Side-chain changes in a minibinder against a peptidase A2 domain-containing protein

The target was a peptidase A2 domain-containing protein from Candidatus Woesearchaeota.

Target sequence: MSKSFRYKEMNRPKGGGSAKTPMLPITLIGDNSFDSFGLIDSGADYSVIPEGIAQLLGLKYDGEKHPTFGIGGSVHCIDSKMQIQIEMDRRKYTIIIPVKVILGKKGDDMPILIGRAVFFDKFEITFMQKQMKFRLKKV

Starting binder sequence: MARVEIDTDNVTEDVFVPLPPPGEEVTVESERQRVTLRIERDPDGKLRLVPLVESLTDDRIRRVRVFLAGQEYDAKVRRRR

All structures and outcomes here were computed predictions, and none was confirmed by experiment.

1. With P21→A and Q71→E in the binder, predicted affinity fell below that of the starting design, which remained the baseline. Loop position 21 had no steady contact either way. On its strand, Q71 had rested against target M23 and hydrogen-bonded to the backbone of target F37. Glutamate kept the packing but traded that bond for a salt bridge to target K8, possibly a poor exchange, since a carboxylate cannot donate a hydrogen bond as an amide can.

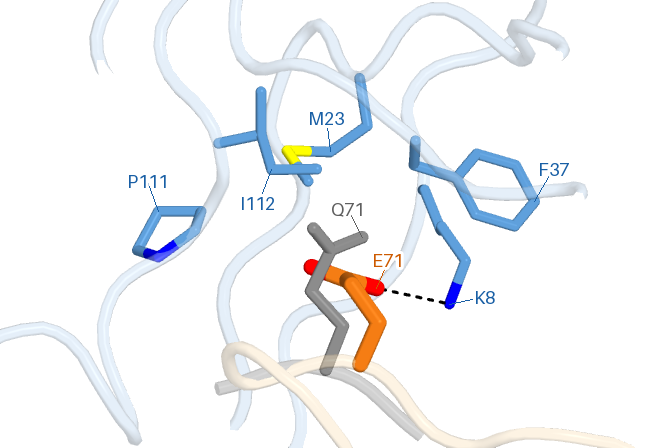
Q71→E with target K8, M23, F37, P111 and I112, showing the old side chain in gray, the new one in orange and target residues in blue. Dashes in these pictures mark polar contacts in a single prediction; some don't hold up in repeat predictions, and the text doesn't count them.

2. For L47→F with A69→M, the predicted binding verdict was strongly unfavorable. Strand residue L47 had packed against target N32 and L56 and paired its backbone with target S33, while loop residue A69 had grazed target P50, I53 and the D108 to I112 stretch. The variant could not be placed reliably on the target, perhaps because one or both larger side chains lacked room.

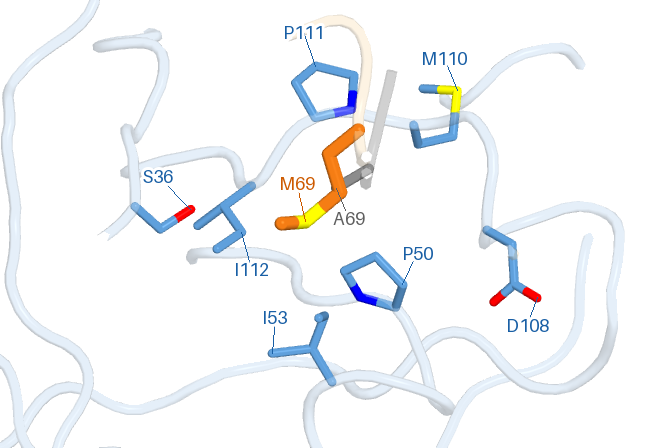
A69→M among target P50, I53, D108, M110 and I112.

3. Set against the baseline, the variant with L49→I and Q71→P was predicted to bind far more weakly. L49 had lain against target F34, and Q71 had engaged target M23 and F37. No dependable binding arrangement emerged afterward. Proline lacks a backbone NH and tends to disrupt strands, making it a plausible cause, although isoleucine's different branching could also have mattered.

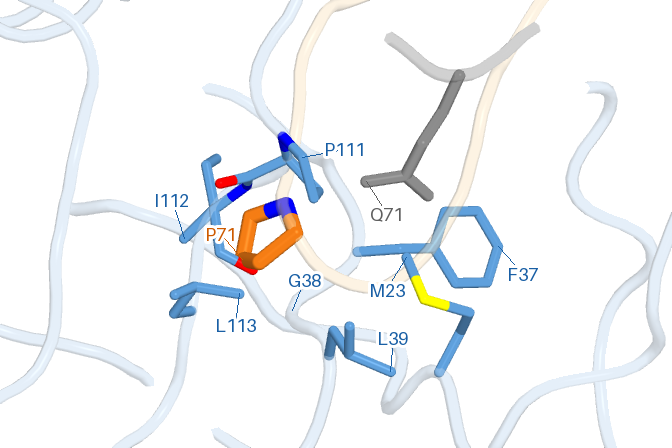
Q71→P, laid onto the earlier design's pose, near target M23, F37, P111 and I112.

4. With L19→F and K46→R, modelled affinity dropped. In its loop, L19 had only brushed target G52 and L56, and phenylalanine now packed against that glycine. At strand position 46, arginine preserved the salt bridge to target D35 but lost lysine's packing against it. Conserving the charge may therefore have preserved only part of what lysine offered.

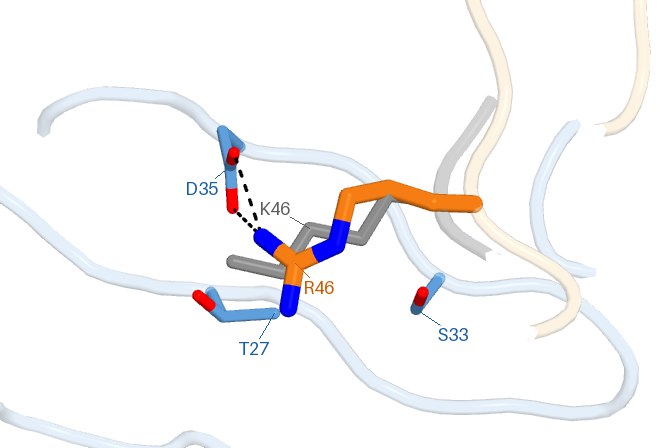
K46→R beside target T27, S33 and D35.

5. Looking at R41→S and L47→S, the computed verdict on binding was unfavorable. Both strand residues had engaged target N32, and shortening them removed the hydrogen bond from R41 and the packing from L47, including its contact with target L56. S47 kept the backbone bond to target S33 and touched target F34. Binder L19 and I39 picked up packing too, apparently too little to replace the longer side chains.

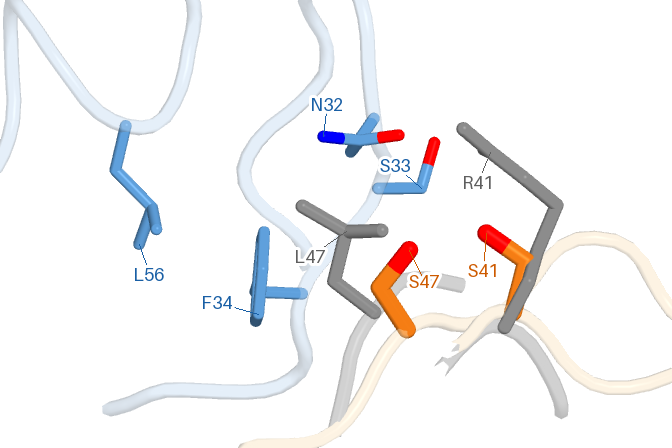
L47→S and R41→S with target N32, S33, F34 and L56.

6. The variant carrying P20→F and Y73→F was far inferior to the baseline in predicted binding. Loop residue P20 had lightly touched target L56, and strand residue Y73 had leaned on target F34. The new complex was too uncertain to interpret, leaving it open whether the bulkier, less constrained loop or the missing tyrosine hydroxyl mattered more.

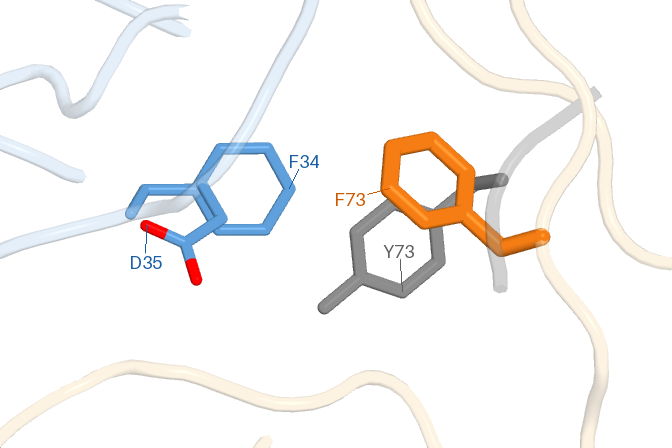
Y73→F next to target F34 and D35.

7. With R65→Q and Q71→E, expected affinity declined. Strand position 65 lost a faint contact with target N11. E71 packed against target M23 and F37 and again formed a salt bridge to target K8 in place of glutamine's bond to the target backbone. A second loss with a different partner change cast suspicion on the glutamate, without isolating it.

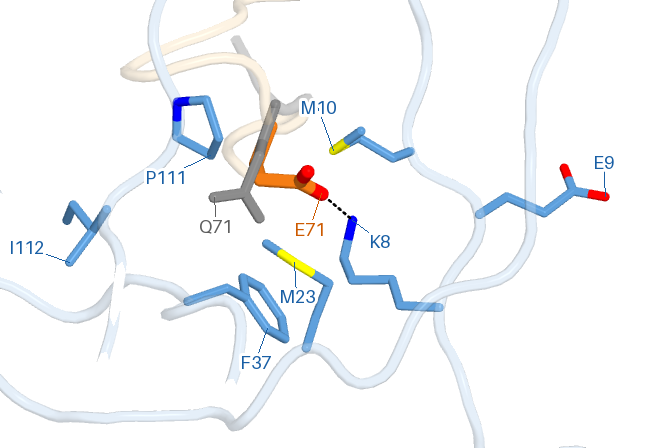
Q71→E surrounded by target K8, E9, M10, M23 and F37.

8. For E25→R with Q71→E, the modelled binding verdict was heavily unfavorable. E25 sat on a strand with no steady target contact, whereas Q71 had engaged target M23 and F37. This time no trustworthy complex was obtained. Since the earlier E71 variants had still docked, the charge reversal at position 25 may have added an indirect penalty.

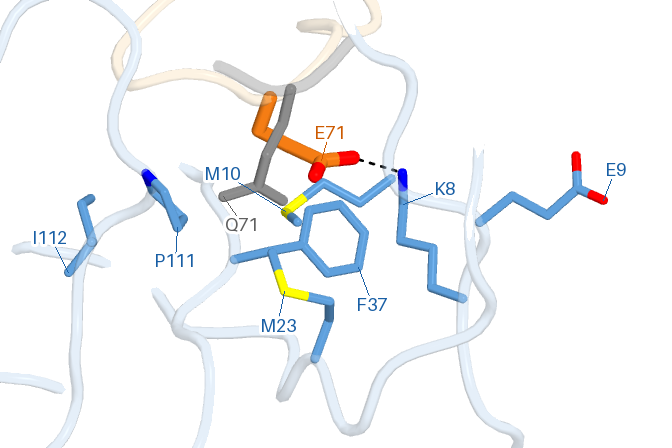
Q71→E near target K8, M23, F37, P111 and I112.

9. Compared with the baseline, the R41→E and L47→F variant had much poorer predicted binding. R41 had hydrogen-bonded to target N32, with L47 packed against that residue and target L56. The variant found no convincing position on the target. Reversing a charge while adding a rigid ring may have been too much for this shared patch.

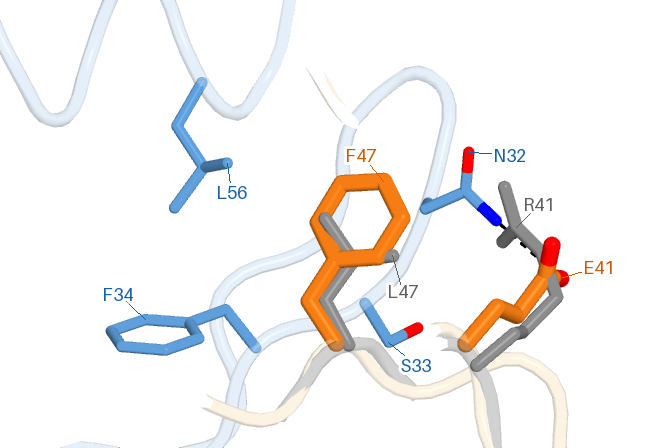
L47→F and R41→E facing target N32, S33, F34 and L56.

10. With F16→L and S55→A, predicted affinity rose, and both changes entered the baseline. Neither strand position contacted the target steadily before or after. Elsewhere, binder L19 settled against target G52 and L56, and A69 against target P50, while Q71 left target M23. The benefit was presumably indirect, perhaps through a shift in how the binder's strands sat together.

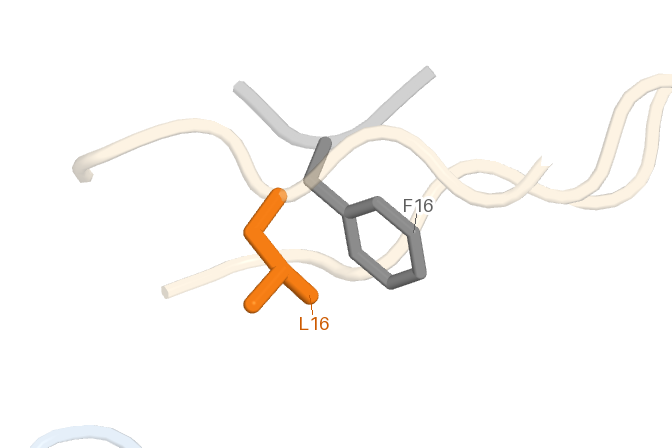
F16→L, with no target residue close enough to be drawn.

11. Looking at Q71→Y and E72→L, the predicted verdict against the new baseline was unfavorable. Tyrosine kept glutamine's contact with target F37 and added packing and a hydrogen bond at target S36, but leucine could not keep the hydrogen bond from E72 to target N11. The packing recently gained by binder L19 and A69 also disappeared, suggesting that local gains came at the expense of the wider fit.

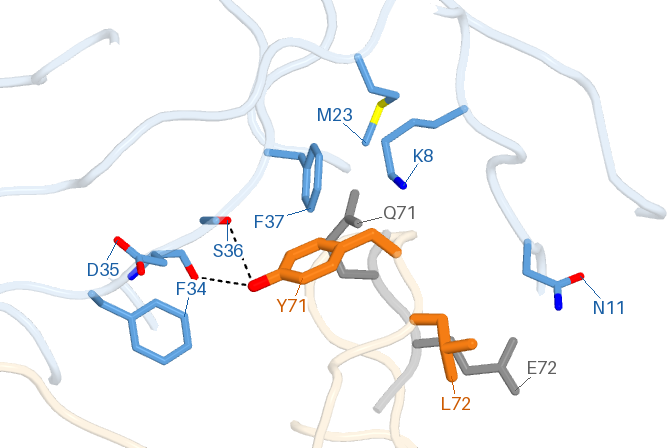
Q71→Y and E72→L with target N11, M23, S36 and F37.

12. The variant with R65→H and A69→L was inferior to the baseline in computed binding. Histidine lost arginine's glancing contact with target N11. L69 reached the same partners as alanine, packing against target P50, I53 and I112 and keeping the backbone bond to target D108. Binder P22 gained target L56 while L19 lost target G52, so the extra bulk may have nudged the binder, though these contacts did not clearly explain the loss.

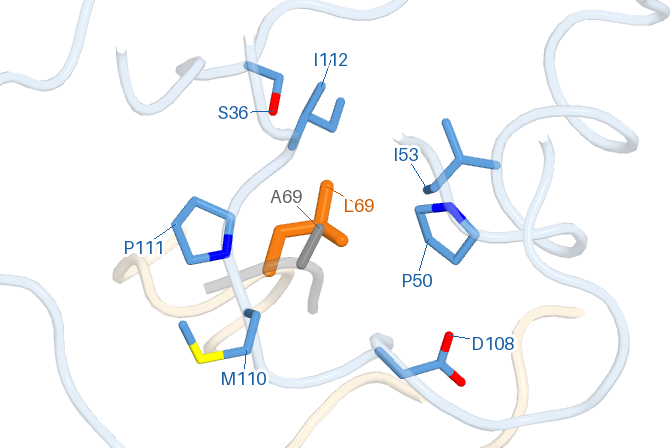
A69→L among target P50, I53, D108 and I112.

13. With A69→G and Q71→L, modelled affinity fell sharply. Glycine lost alanine's packing against target P50, I53 and I112, along with the backbone bond to target D108. Binder M1 and L19 also let go of target K105 and L56, respectively. L71 spread across target M10, M23 and F37, and new hydrogen bonds formed elsewhere, but these apparently could not make up for a loosened loop.

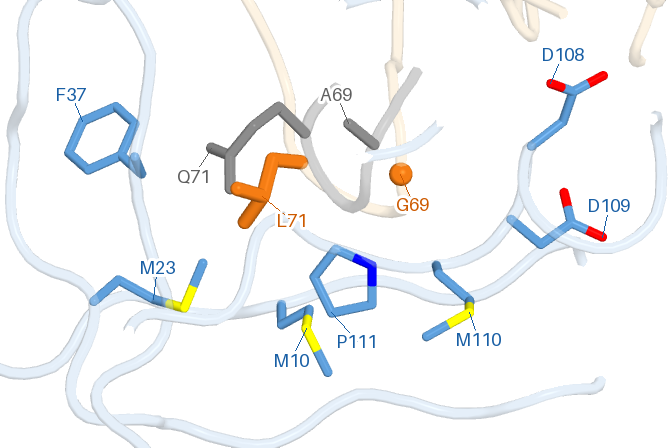
A69→G and Q71→L with target M10, M23, F37 and D108 through P111.

14. For Q71→L with E72→T, the computed binding verdict was unfavorable. Leucine retained the contact with target F37 and added target S36, and threonine preserved the hydrogen bond to target N11. Binder A69, however, came away from target P50. That slip or the loss of the polar amide may have contributed, since the local contacts otherwise looked intact.

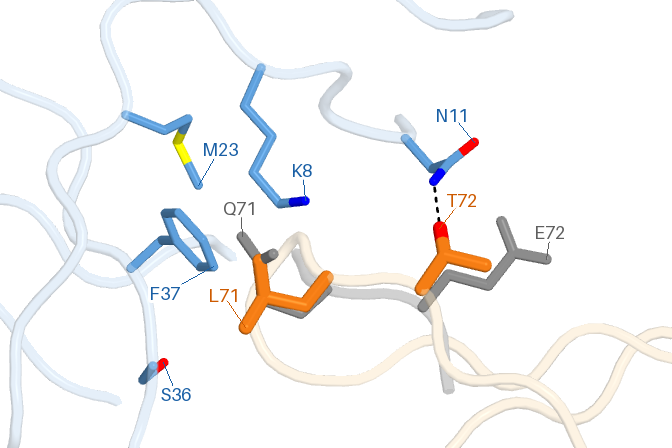
Q71→L and E72→T beside target N11, S36 and F37.

15. Set against the baseline, the T57→S and L68→F variant was superior in predicted binding, and both changes were carried forward. Loop position 57 made no steady contact with either side chain. Strand residue L68 had packed against target I53, and the broader phenylalanine covered target G52 as well. Nearby, binder G70 gained backbone bonds to target D109 and M110, although A69 lost target P50. The ring's fit against the helix seemed the likelier cause, but it was not tested alone.

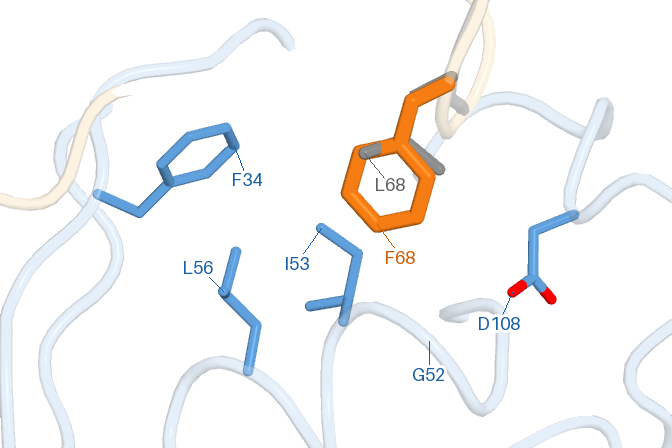
L68→F with target F34, G52, I53, L56 and D108.

16. With P21→A and P43→G, expected affinity stayed about where it was, and the baseline was kept. Neither loop position held a steady target contact before or after, which may explain why losing both prolines was tolerated. Binder D14 gained packing against target K14, while G45 lost a backbone bond to target S33.

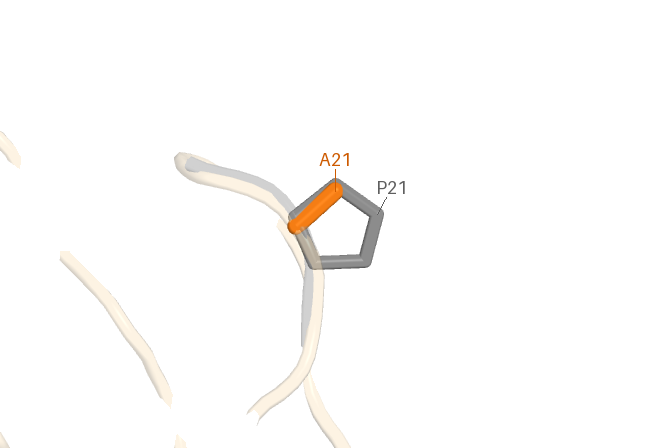
P21→A, with no target residue near enough to show.

17. Looking at L47→Y and G70→Y, the predicted binding verdict was strongly unfavorable. L47 had fitted against target N32 and L56, and G70 had bonded through its backbone to target D109 and M110. The variant gave no reliable complex. A large ring could have obstructed the close approach that glycine allowed, and every variant with an aromatic residue at position 47 had fared similarly, so either change could have been responsible.

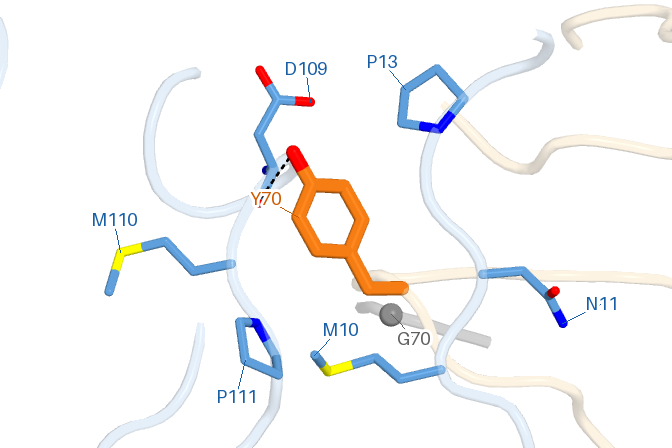
G70→Y near target N11, D109, M110 and P111.

The best design overall was variant 15, carrying F16→L, S55→A, T57→S and L68→F. It was predicted to bind far better than the starting design, with a confidently modelled interface.

Final binder sequence: MARVEIDTDNVTEDVLVPLPPPGEEVTVESERQRVTLRIERDPDGKLRLVPLVEALSDDRIRRVRVFFAGQEYDAKVRRRR

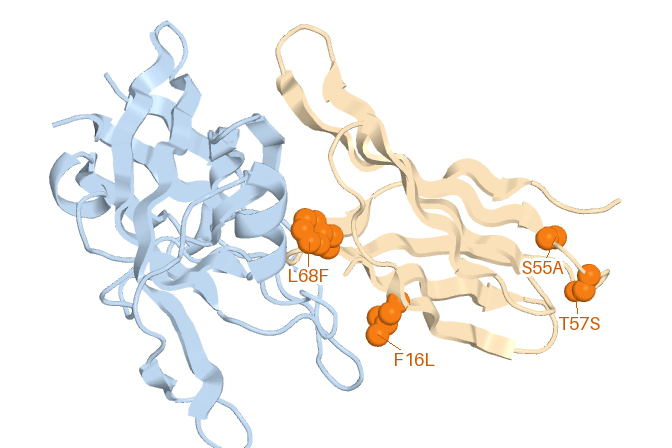
The final complex, with the target in pale blue, the binder in pale orange and side chains that differ from the start as orange spheres.

Along the target's N32 to F37 stretch, the predictions favored backbone pairing supported by well-fitted side chains. Binder G45 and L47 bonded to target S33, R41 offered a hydrogen bond to target N32, and K46 supplied a positive charge for target D35. Binder L49 and Y73 covered target F34, and Q71 met target F37. The target helix bearing G52, I53 and L56 suited hydrophobic partners: aliphatic I39 and L47, aromatic F68 and small A69. The target loop from K105 to M110 was held by the backbones of binder A69 and G70, by M1, and by a salt bridge from R3 to target D109.

The predictions favored keeping leucine at binder position 47, alanine at 69, glycine at 70 and glutamine at 71, together with the L16 and A55 pair outside the contact surface. They disfavored variants with rings at 47 or 70, larger or smaller residues at 69, or replacements for R41 or Q71, even where new contacts appeared. Because the changes came in pairs, the firmest guidance came from positions 47, 69 and 71, where several different substitutions all accompanied weaker predicted binding.